# Fitting a nanobody to a ParE-like toxin

The surface this nanobody covers spans helices, strands and a loop of a bacterial ParE-like toxin domain-containing protein. The strands offer largely hydrophobic side chains, the loop is acidic, and the helices mix charged, polar and oily groups.

Target sequence: MQSRTTRQFWRLFRDLPFPAQRDAKRAYRLFQSNPAHPGLQFKRLEGEDNIYSVRIGLEYRALAVMKKDRVVWYWIGGHSEYDHLV

Starting nanobody: QVQLVESGGGLVQAGGSLRLSCAASRRTSDLAEAAWFRQAPGKEREFVAKIIISVEFTTYGDSVKGRFTISRDKGKNTVYLQMDSLKPEDTAVYYCAARDIYYSGGSSGTYEYWGQGTQVTVSS

Nothing here is measured: every structure and binding effect is a computational prediction. Residues are numbered sequentially along each chain, not by an antibody scheme.

All three of the nanobody's binding loops take part. In CDR1, Asp30 forms a salt bridge with target Arg11. In CDR2, Lys50 pairs with target Glu48, while Ile52, Ser54, Val55 and Phe57 lie mostly over the strands. CDR3 reaches the helices. Each variant edits the reference, meaning the best design so far, initially the starting nanobody.

## Ile52Val, Tyr103Trp and Ser107Asn

Q: How does a variant with Ile52Val, Tyr103Trp and Ser107Asn compare with the reference?

A: It probably underperforms. In the reference, Ile52 rests on target Ile51 and Tyr74, Tyr103 meets target Leu85, and Ser107 only grazes the surface. The variant has no reliable modelled placement, so contacts cannot show which edit is responsible.

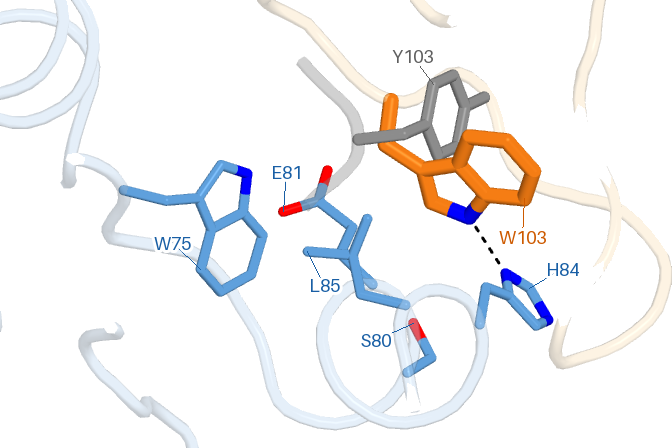
Tyr103Trp, with the old side chain gray, the new one orange, and target residues including Trp75, His84 and Leu85 blue. Each close-up shows one of several predicted models, with close polar atoms joined by dashes; only those that persist from model to model count as bonds in the text.

## Ser107Lys

Q: Would Ser107Lys hurt the binder's grip?

A: No, predicted binding holds about steady, and the reference stays. This CDR3 serine skims target Glu48, Leu85 and Val86, and lysine merely brushes target His84. The added charge apparently finds no partner.

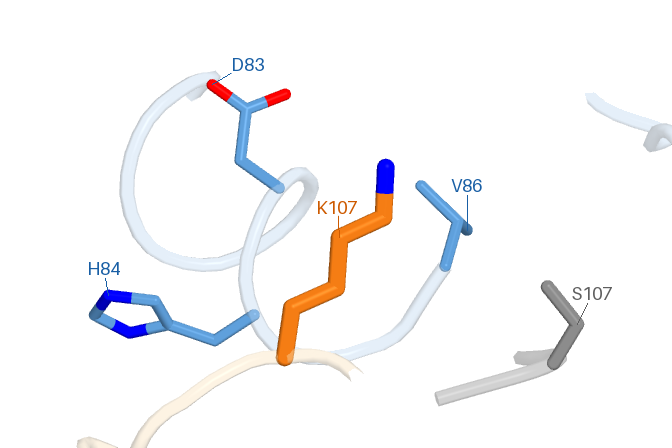
Ser107Lys near target Asp83, His84 and Val86, with the old binder laid onto the new pose.

## Ser54Arg

Q: Should we expect Ser54Arg to boost binding?

A: No, expect a steep decline. Ser54 tucks against target Thr6 and Gln8, whereas the arginine variant cannot be placed with confidence. The site plausibly lacks room for so long a side chain.

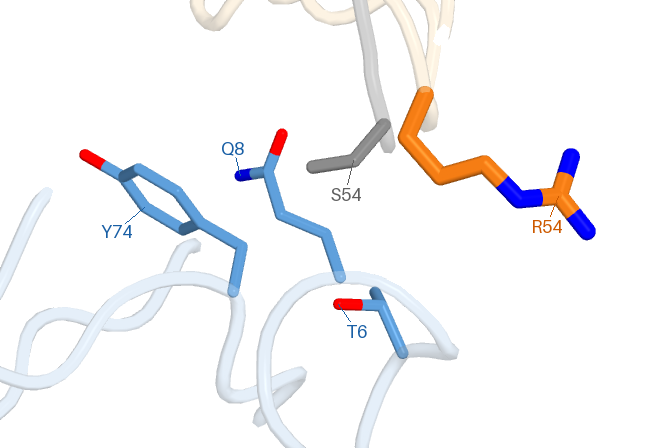
Ser54Arg laid onto the earlier pose, beside target Thr6, Gln8 and Tyr74.

## Val55Trp

Q: Would one anticipate weaker binding with Val55Trp?

A: Yes, much weaker binding is predicted. Val55 nestles against target Val65 and Val72 and makes a backbone hydrogen bond to target Lys67. The variant's position is uncertain, but since tryptophan is also hydrophobic, bulk is the likely problem.

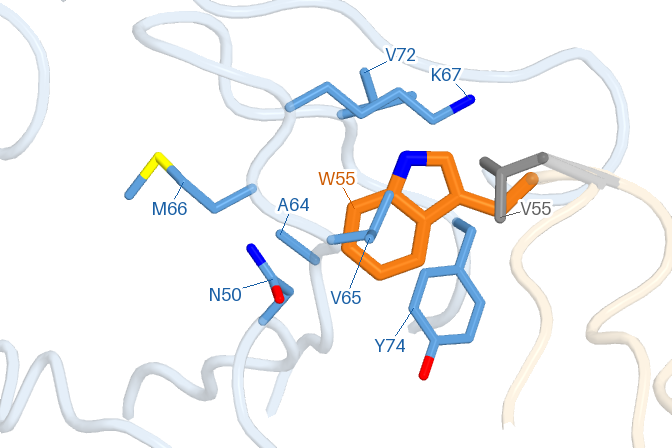
Val55Trp laid onto the earlier pose, among target Val65, Lys67, Val72 and Tyr74.

## Ser29Asn and Tyr102Trp

Q: How do Ser29Asn and Tyr102Trp affect this binder?

A: It probably falls behind the reference. Ser29 hardly reaches target Arg11, but Tyr102 lies on target Leu12 and hydrogen-bonds to target Asp15. Losing the tyrosine hydroxyl may matter, though paired edits and an unsettled pose leave the cause open.

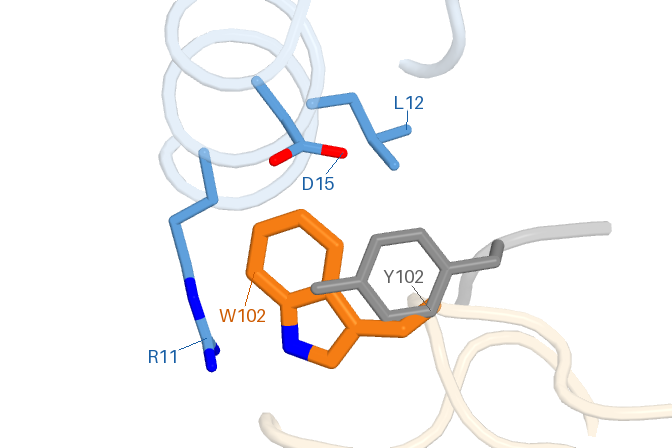
Tyr102Trp beside target Arg11, Leu12 and Asp15.

## Phe57Tyr

Q: Would Phe57Tyr loosen the binder's hold?

A: No, it is predicted to improve it, and this variant becomes the reference. Tyrosine keeps the ring's contacts with target Asn50 and Val65 and adds target Ile51, although binder Ser104 leaves target Trp75. A ring with a polar tip seems to suit this border between oily strands and acidic loop.

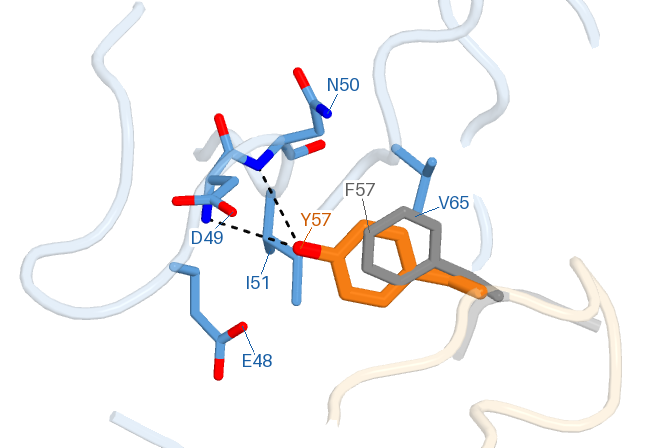
Phe57Tyr beside target Glu48, Asp49, Asn50, Ile51 and Val65.

## Ser29Thr and Tyr57Ala

Q: Should we expect a boost from Ser29Thr and Tyr57Ala?

A: No, expect a decline. In the reference, Ser29 makes a backbone hydrogen bond to target Gln8, while threonine has no lasting contact. Alanine scarcely reaches target Ile51 and Val65, which the Tyr57 ring covers. Either loss could contribute.

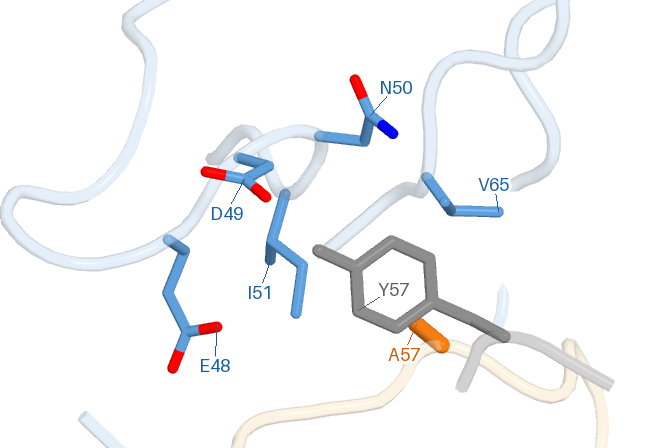
Tyr57Ala facing target Asn50, Ile51 and Val65.

## Tyr57Phe and Ile101Lys

Q: Would one anticipate poorer binding with Tyr57Phe and Ile101Lys?

A: Yes, weaker binding is predicted. Phe57 gives up target Ile51. Ile101 leans on target Gln8 and Arg11; lysine keeps Gln8 and gains a backbone hydrogen bond to target Trp75, but brings positive charge near Arg11. The binder shifts and, despite some new packing, loses its Asp30 salt bridge. Repulsion may add to the cost of removing tyrosine.

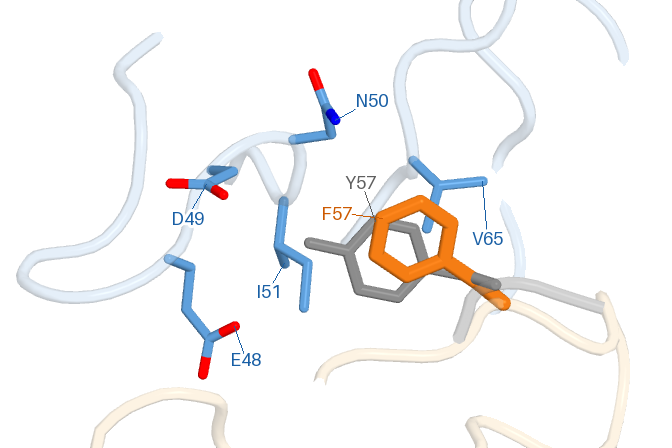
Tyr57Phe beside target Asn50, Ile51 and Val65.

## Tyr57Phe and Ser104Pro

Q: How does the binder fare with Tyr57Phe and Ser104Pro?

A: It probably underperforms the reference. Proline trades Ser104's backbone hydrogen bond to target His84 for packing against target Leu63, Trp75 and Leu85, while Phe57 again loses target Ile51. Phenylalanine is already the less favored ring, so proline's own effect is unclear.

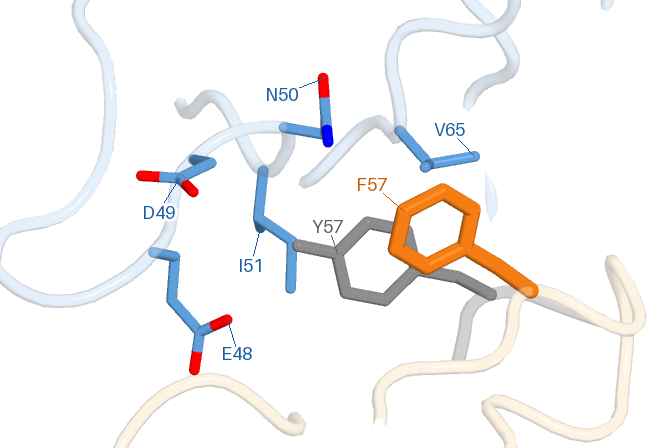
Tyr57Phe near target Glu48, Asn50 and Ile51.

## Ile52Trp and Gly106Tyr

Q: Would Ile52Trp and Gly106Tyr hurt the grip?

A: Yes, predicted binding weakens sharply, and no dependable pose emerges. In the reference, Ile52 sits against target Tyr74 and Gly106 just brushes target His84. Both edits add large rings, so crowding is plausible, as is a loss of glycine's flexibility.

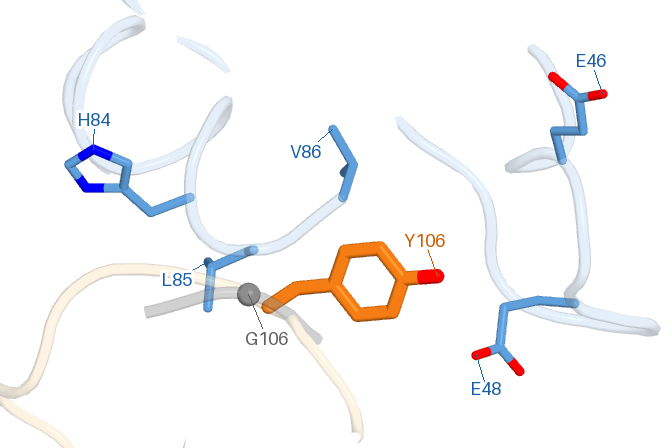
Gly106Tyr laid onto the earlier pose, near target Glu48, His84 and Leu85.

## Ser54Val, Tyr57Phe and Ser107Arg

Q: Should we expect Ser54Val, Tyr57Phe and Ser107Arg to strengthen binding?

A: No, expect a decline. Val54 keeps target Thr6 and Gln8 and adds Tyr74, and Arg107 settles against target His84, which serine only skims. However, binder Val55 loses target Tyr74 and Phe57 loses target Ile51. New contacts need not add up to a better interface.

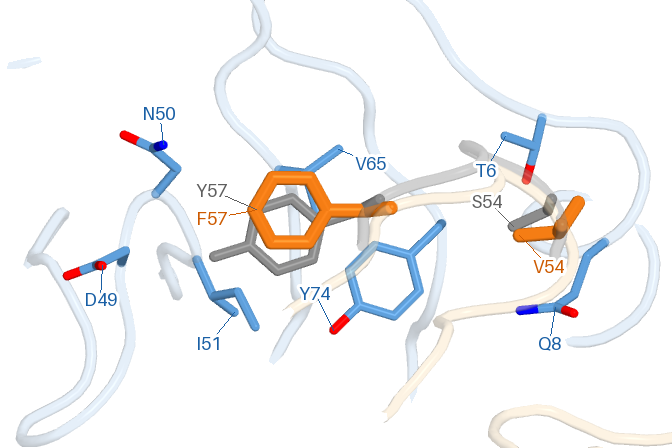
Tyr57Phe and Ser54Val with target Thr6, Gln8, Ile51 and Tyr74.

## Val55Leu and Tyr57Gln

Q: Would one anticipate weaker binding with Val55Leu and Tyr57Gln?

A: Yes, far weaker binding is predicted. Between them, Val55 and Tyr57 cover target Asn50, Ile51, Val65, Val72 and Tyr74. The variant cannot be reliably positioned, but a longer side chain and a missing ring could each disturb that fit.

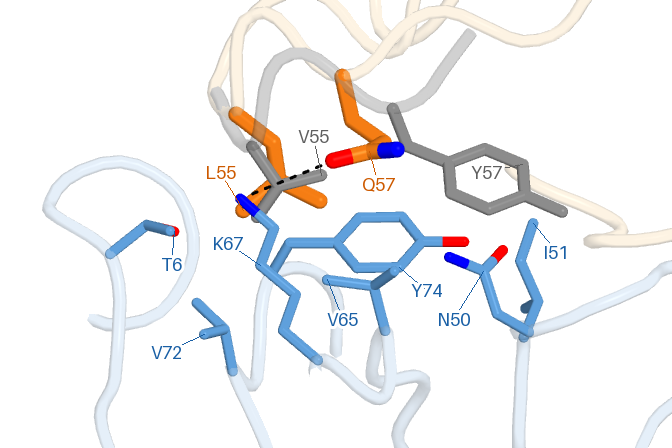
Val55Leu and Tyr57Gln over target Ile51, Val65, Val72 and Tyr74.

## Ala32Leu and Ser104Thr

Q: How does a variant with Ala32Leu and Ser104Thr compare?

A: It probably outperforms the reference, and both edits carry forward. Ala32 in CDR1 only grazes target Gln8, whereas leucine reaches target Tyr74, Trp75 and Leu85. Thr104 exchanges the backbone hydrogen bond to target His84 for contact with target Glu81. Covering that hydrophobic cluster is an appealing explanation, though neither edit is tested alone.

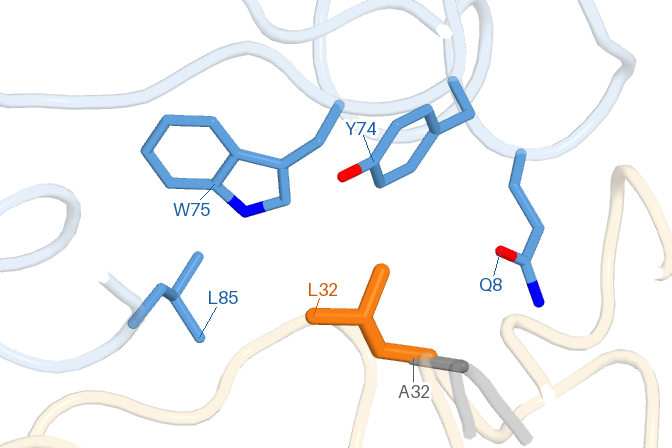
Ala32Leu with target Gln8, Tyr74, Trp75 and Leu85.

## Val55Asp, Tyr102Met and Gly106Pro

Q: Would Val55Asp, Tyr102Met and Gly106Pro weaken the hold?

A: Yes, a large loss is predicted, with no trustworthy pose. Aspartate puts charge where Val55 meets target Val65, Val72 and Tyr74. Methionine lacks the hydroxyl that Tyr102 offers target Asp15, and proline stiffens the loop near target His84. Any of these could be costly.

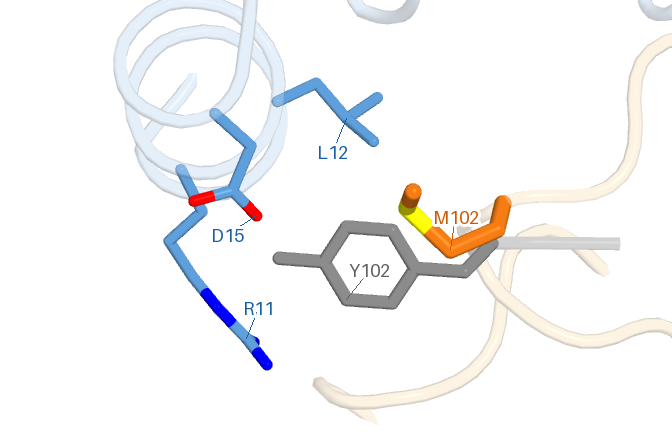
Tyr102Met laid onto the earlier pose, beside target Arg11, Leu12 and Asp15.

## Leu32Phe, Tyr57Leu and Thr104Leu

Q: Should we expect a gain from Leu32Phe, Tyr57Leu and Thr104Leu?

A: No, expect a large decline. Phe32 retains leucine's partners, but Leu57 holds only target Ile51, and Leu104 lets go of target Glu81. The salt bridge from binder Lys50 to target Glu48 also disappears, among other contacts, suggesting a disturbance beyond the edited sites.

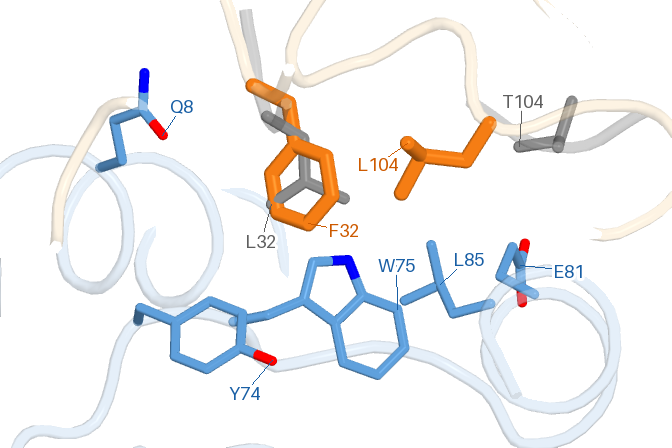
Leu32Phe and Thr104Leu among target Tyr74, Trp75, Glu81 and Leu85.

## Tyr102Val, Tyr103Asp and Ser108Ile

Q: Would one anticipate poorer binding with Tyr102Val, Tyr103Asp and Ser108Ile?

A: Yes, much poorer binding is predicted. In the reference, Tyr102 engages target Leu12 and Asp15, Tyr103 skims target Glu81, His84 and Leu85, and Ser108 hydrogen-bonds to the backbone of target Val86. None of the replacements keeps a stable contact, which likely loosens CDR3.

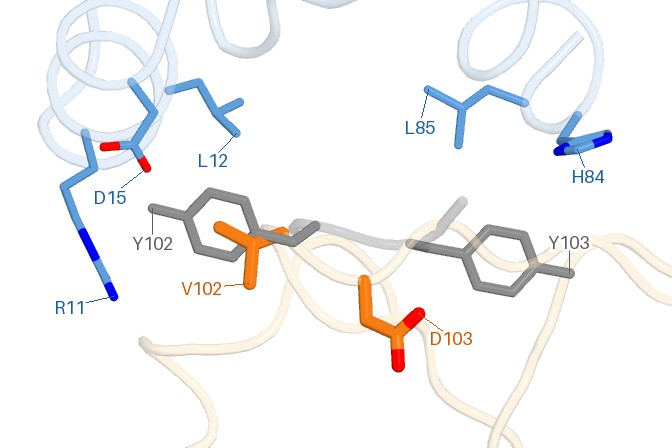
Tyr102Val and Tyr103Asp near target Leu12, Asp15, His84 and Leu85.

## Thr28Ile, Thr59Arg and Glu112Gln

Q: How do Thr28Ile, Thr59Arg and Glu112Gln affect this binder?

A: It probably outperforms the reference, and all three edits are kept. Thr59 in CDR2 hardly reaches target Glu48, while arginine lies against it and forms a salt bridge. Binder Ile52 also regains target Ile51. Position 28 loses a faint touch on target Gln8, and position 112 has no regular contact either way. The charge pair is the likeliest contributor, but it is not isolated.

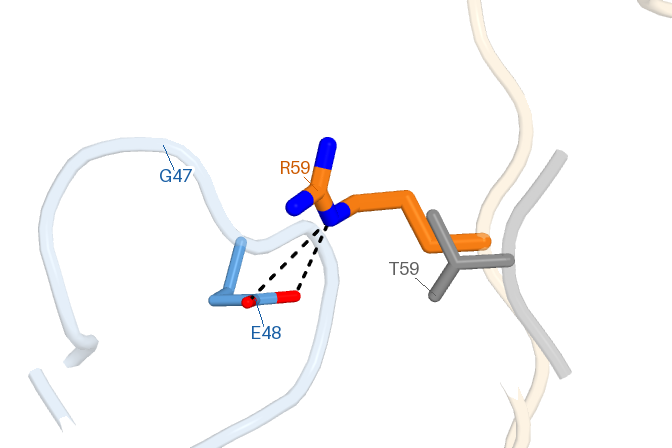
Thr59Arg beside target Gly47 and Glu48.

## Lys50Tyr, Ile101Asp and Tyr103Asp

Q: Would Lys50Tyr, Ile101Asp and Tyr103Asp hurt the grip?

A: Yes, modelled binding weakens greatly. Tyr50 replaces the salt bridge to target Glu48 with a hydrogen bond, and Asp103 loses tyrosine's packing against target Glu81 and His84. Asp101 keeps target Gln8, adds target Leu12 and forms a salt bridge with target Arg11, apparently without making up the difference.

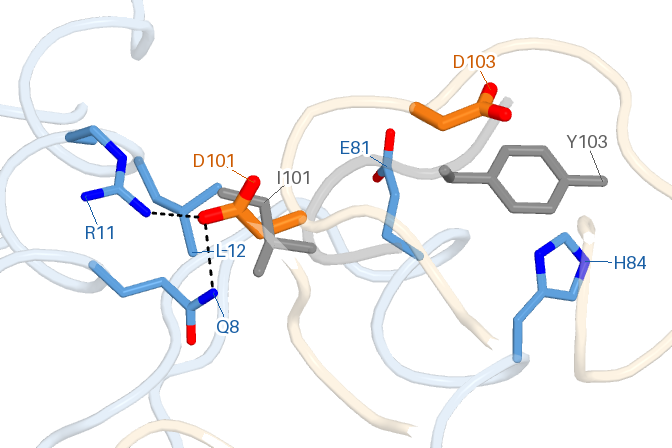
Ile101Asp and Tyr103Asp with target Gln8, Arg11, Glu81 and His84.

## Leu32Ala and Arg59Thr

Q: Should we expect Leu32Ala and Arg59Thr to boost binding?

A: No, expect a decline. Alanine withdraws from target Tyr74, Trp75 and Leu85, and threonine gives up the salt bridge to target Glu48. Because the edits that accompany their introduction remain in place, this variant supports the value of Leu32 and Arg59 as a pair, without dividing the credit.

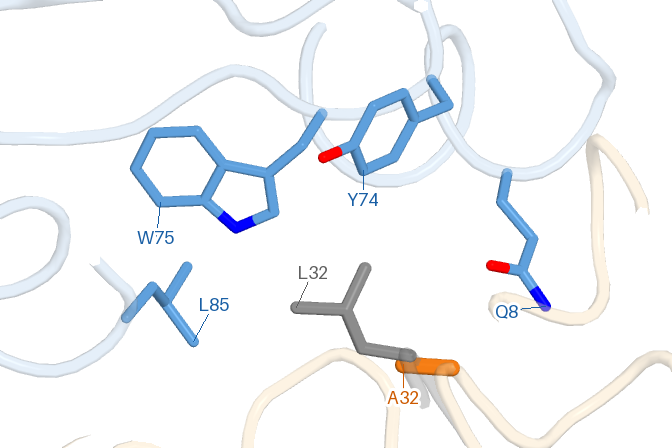
Leu32Ala facing target Gln8, Tyr74, Trp75 and Leu85.

## What this target wants

The best design carries Thr28Ile, Ala32Leu, Phe57Tyr, Thr59Arg, Ser104Thr and Glu112Gln, and is predicted to bind far better than the starting nanobody.

Final sequence: QVQLVESGGGLVQAGGSLRLSCAASRRISDLLEAAWFRQAPGKEREFVAKIIISVEYTRYGDSVKGRFTISRDKGKNTVYLQMDSLKPEDTAVYYCAARDIYYTGGSSGTYQYWGQGTQVTVSS

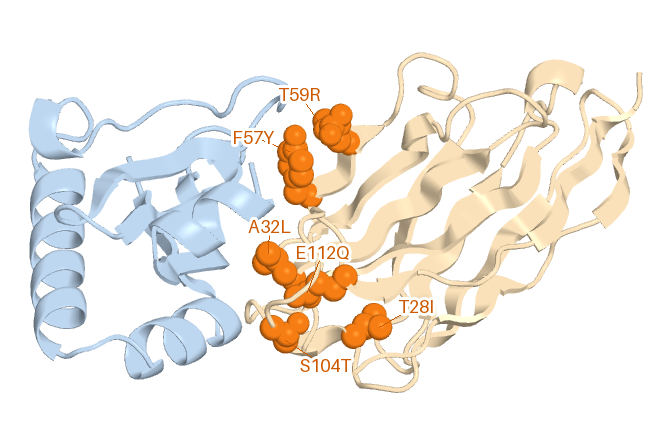
The whole final complex, with the target pale blue, the binder pale orange, and side chains that differ from the start as orange spheres.

The predictions favor moderately sized hydrophobic side chains over the target's oily surface. Binder Leu32 covers target Tyr74, Trp75 and Leu85, Ile52 meets target Ile51 and Tyr74, and Val55 fits against target Val65, Val72 and Tyr74. Beside them, a small residue such as Ser54 suits target Thr6 and Gln8.

At the acidic loop, they favor positive charge and a polar-tipped ring. Binder Lys50 and Arg59 both pair with target Glu48. Tyr57, the only gain traced to a single edit, combines packing with hydrogen bonds to target Glu48 and the backbone of target Asp49 in the final model.

Along the helices, they favor keeping binder Asp30 opposite target Arg11, Ile101 on target Gln8, Tyr102 on target Leu12 and Asp15, and Tyr103 on target Glu81 and His84.

The clearest things to avoid are arginine at binder position 54 and tryptophan at 55. Combined edits also argue, less directly, against removing the tyrosines at 57, 102 and 103, giving up Lys50, or placing positive charge beside target Arg11.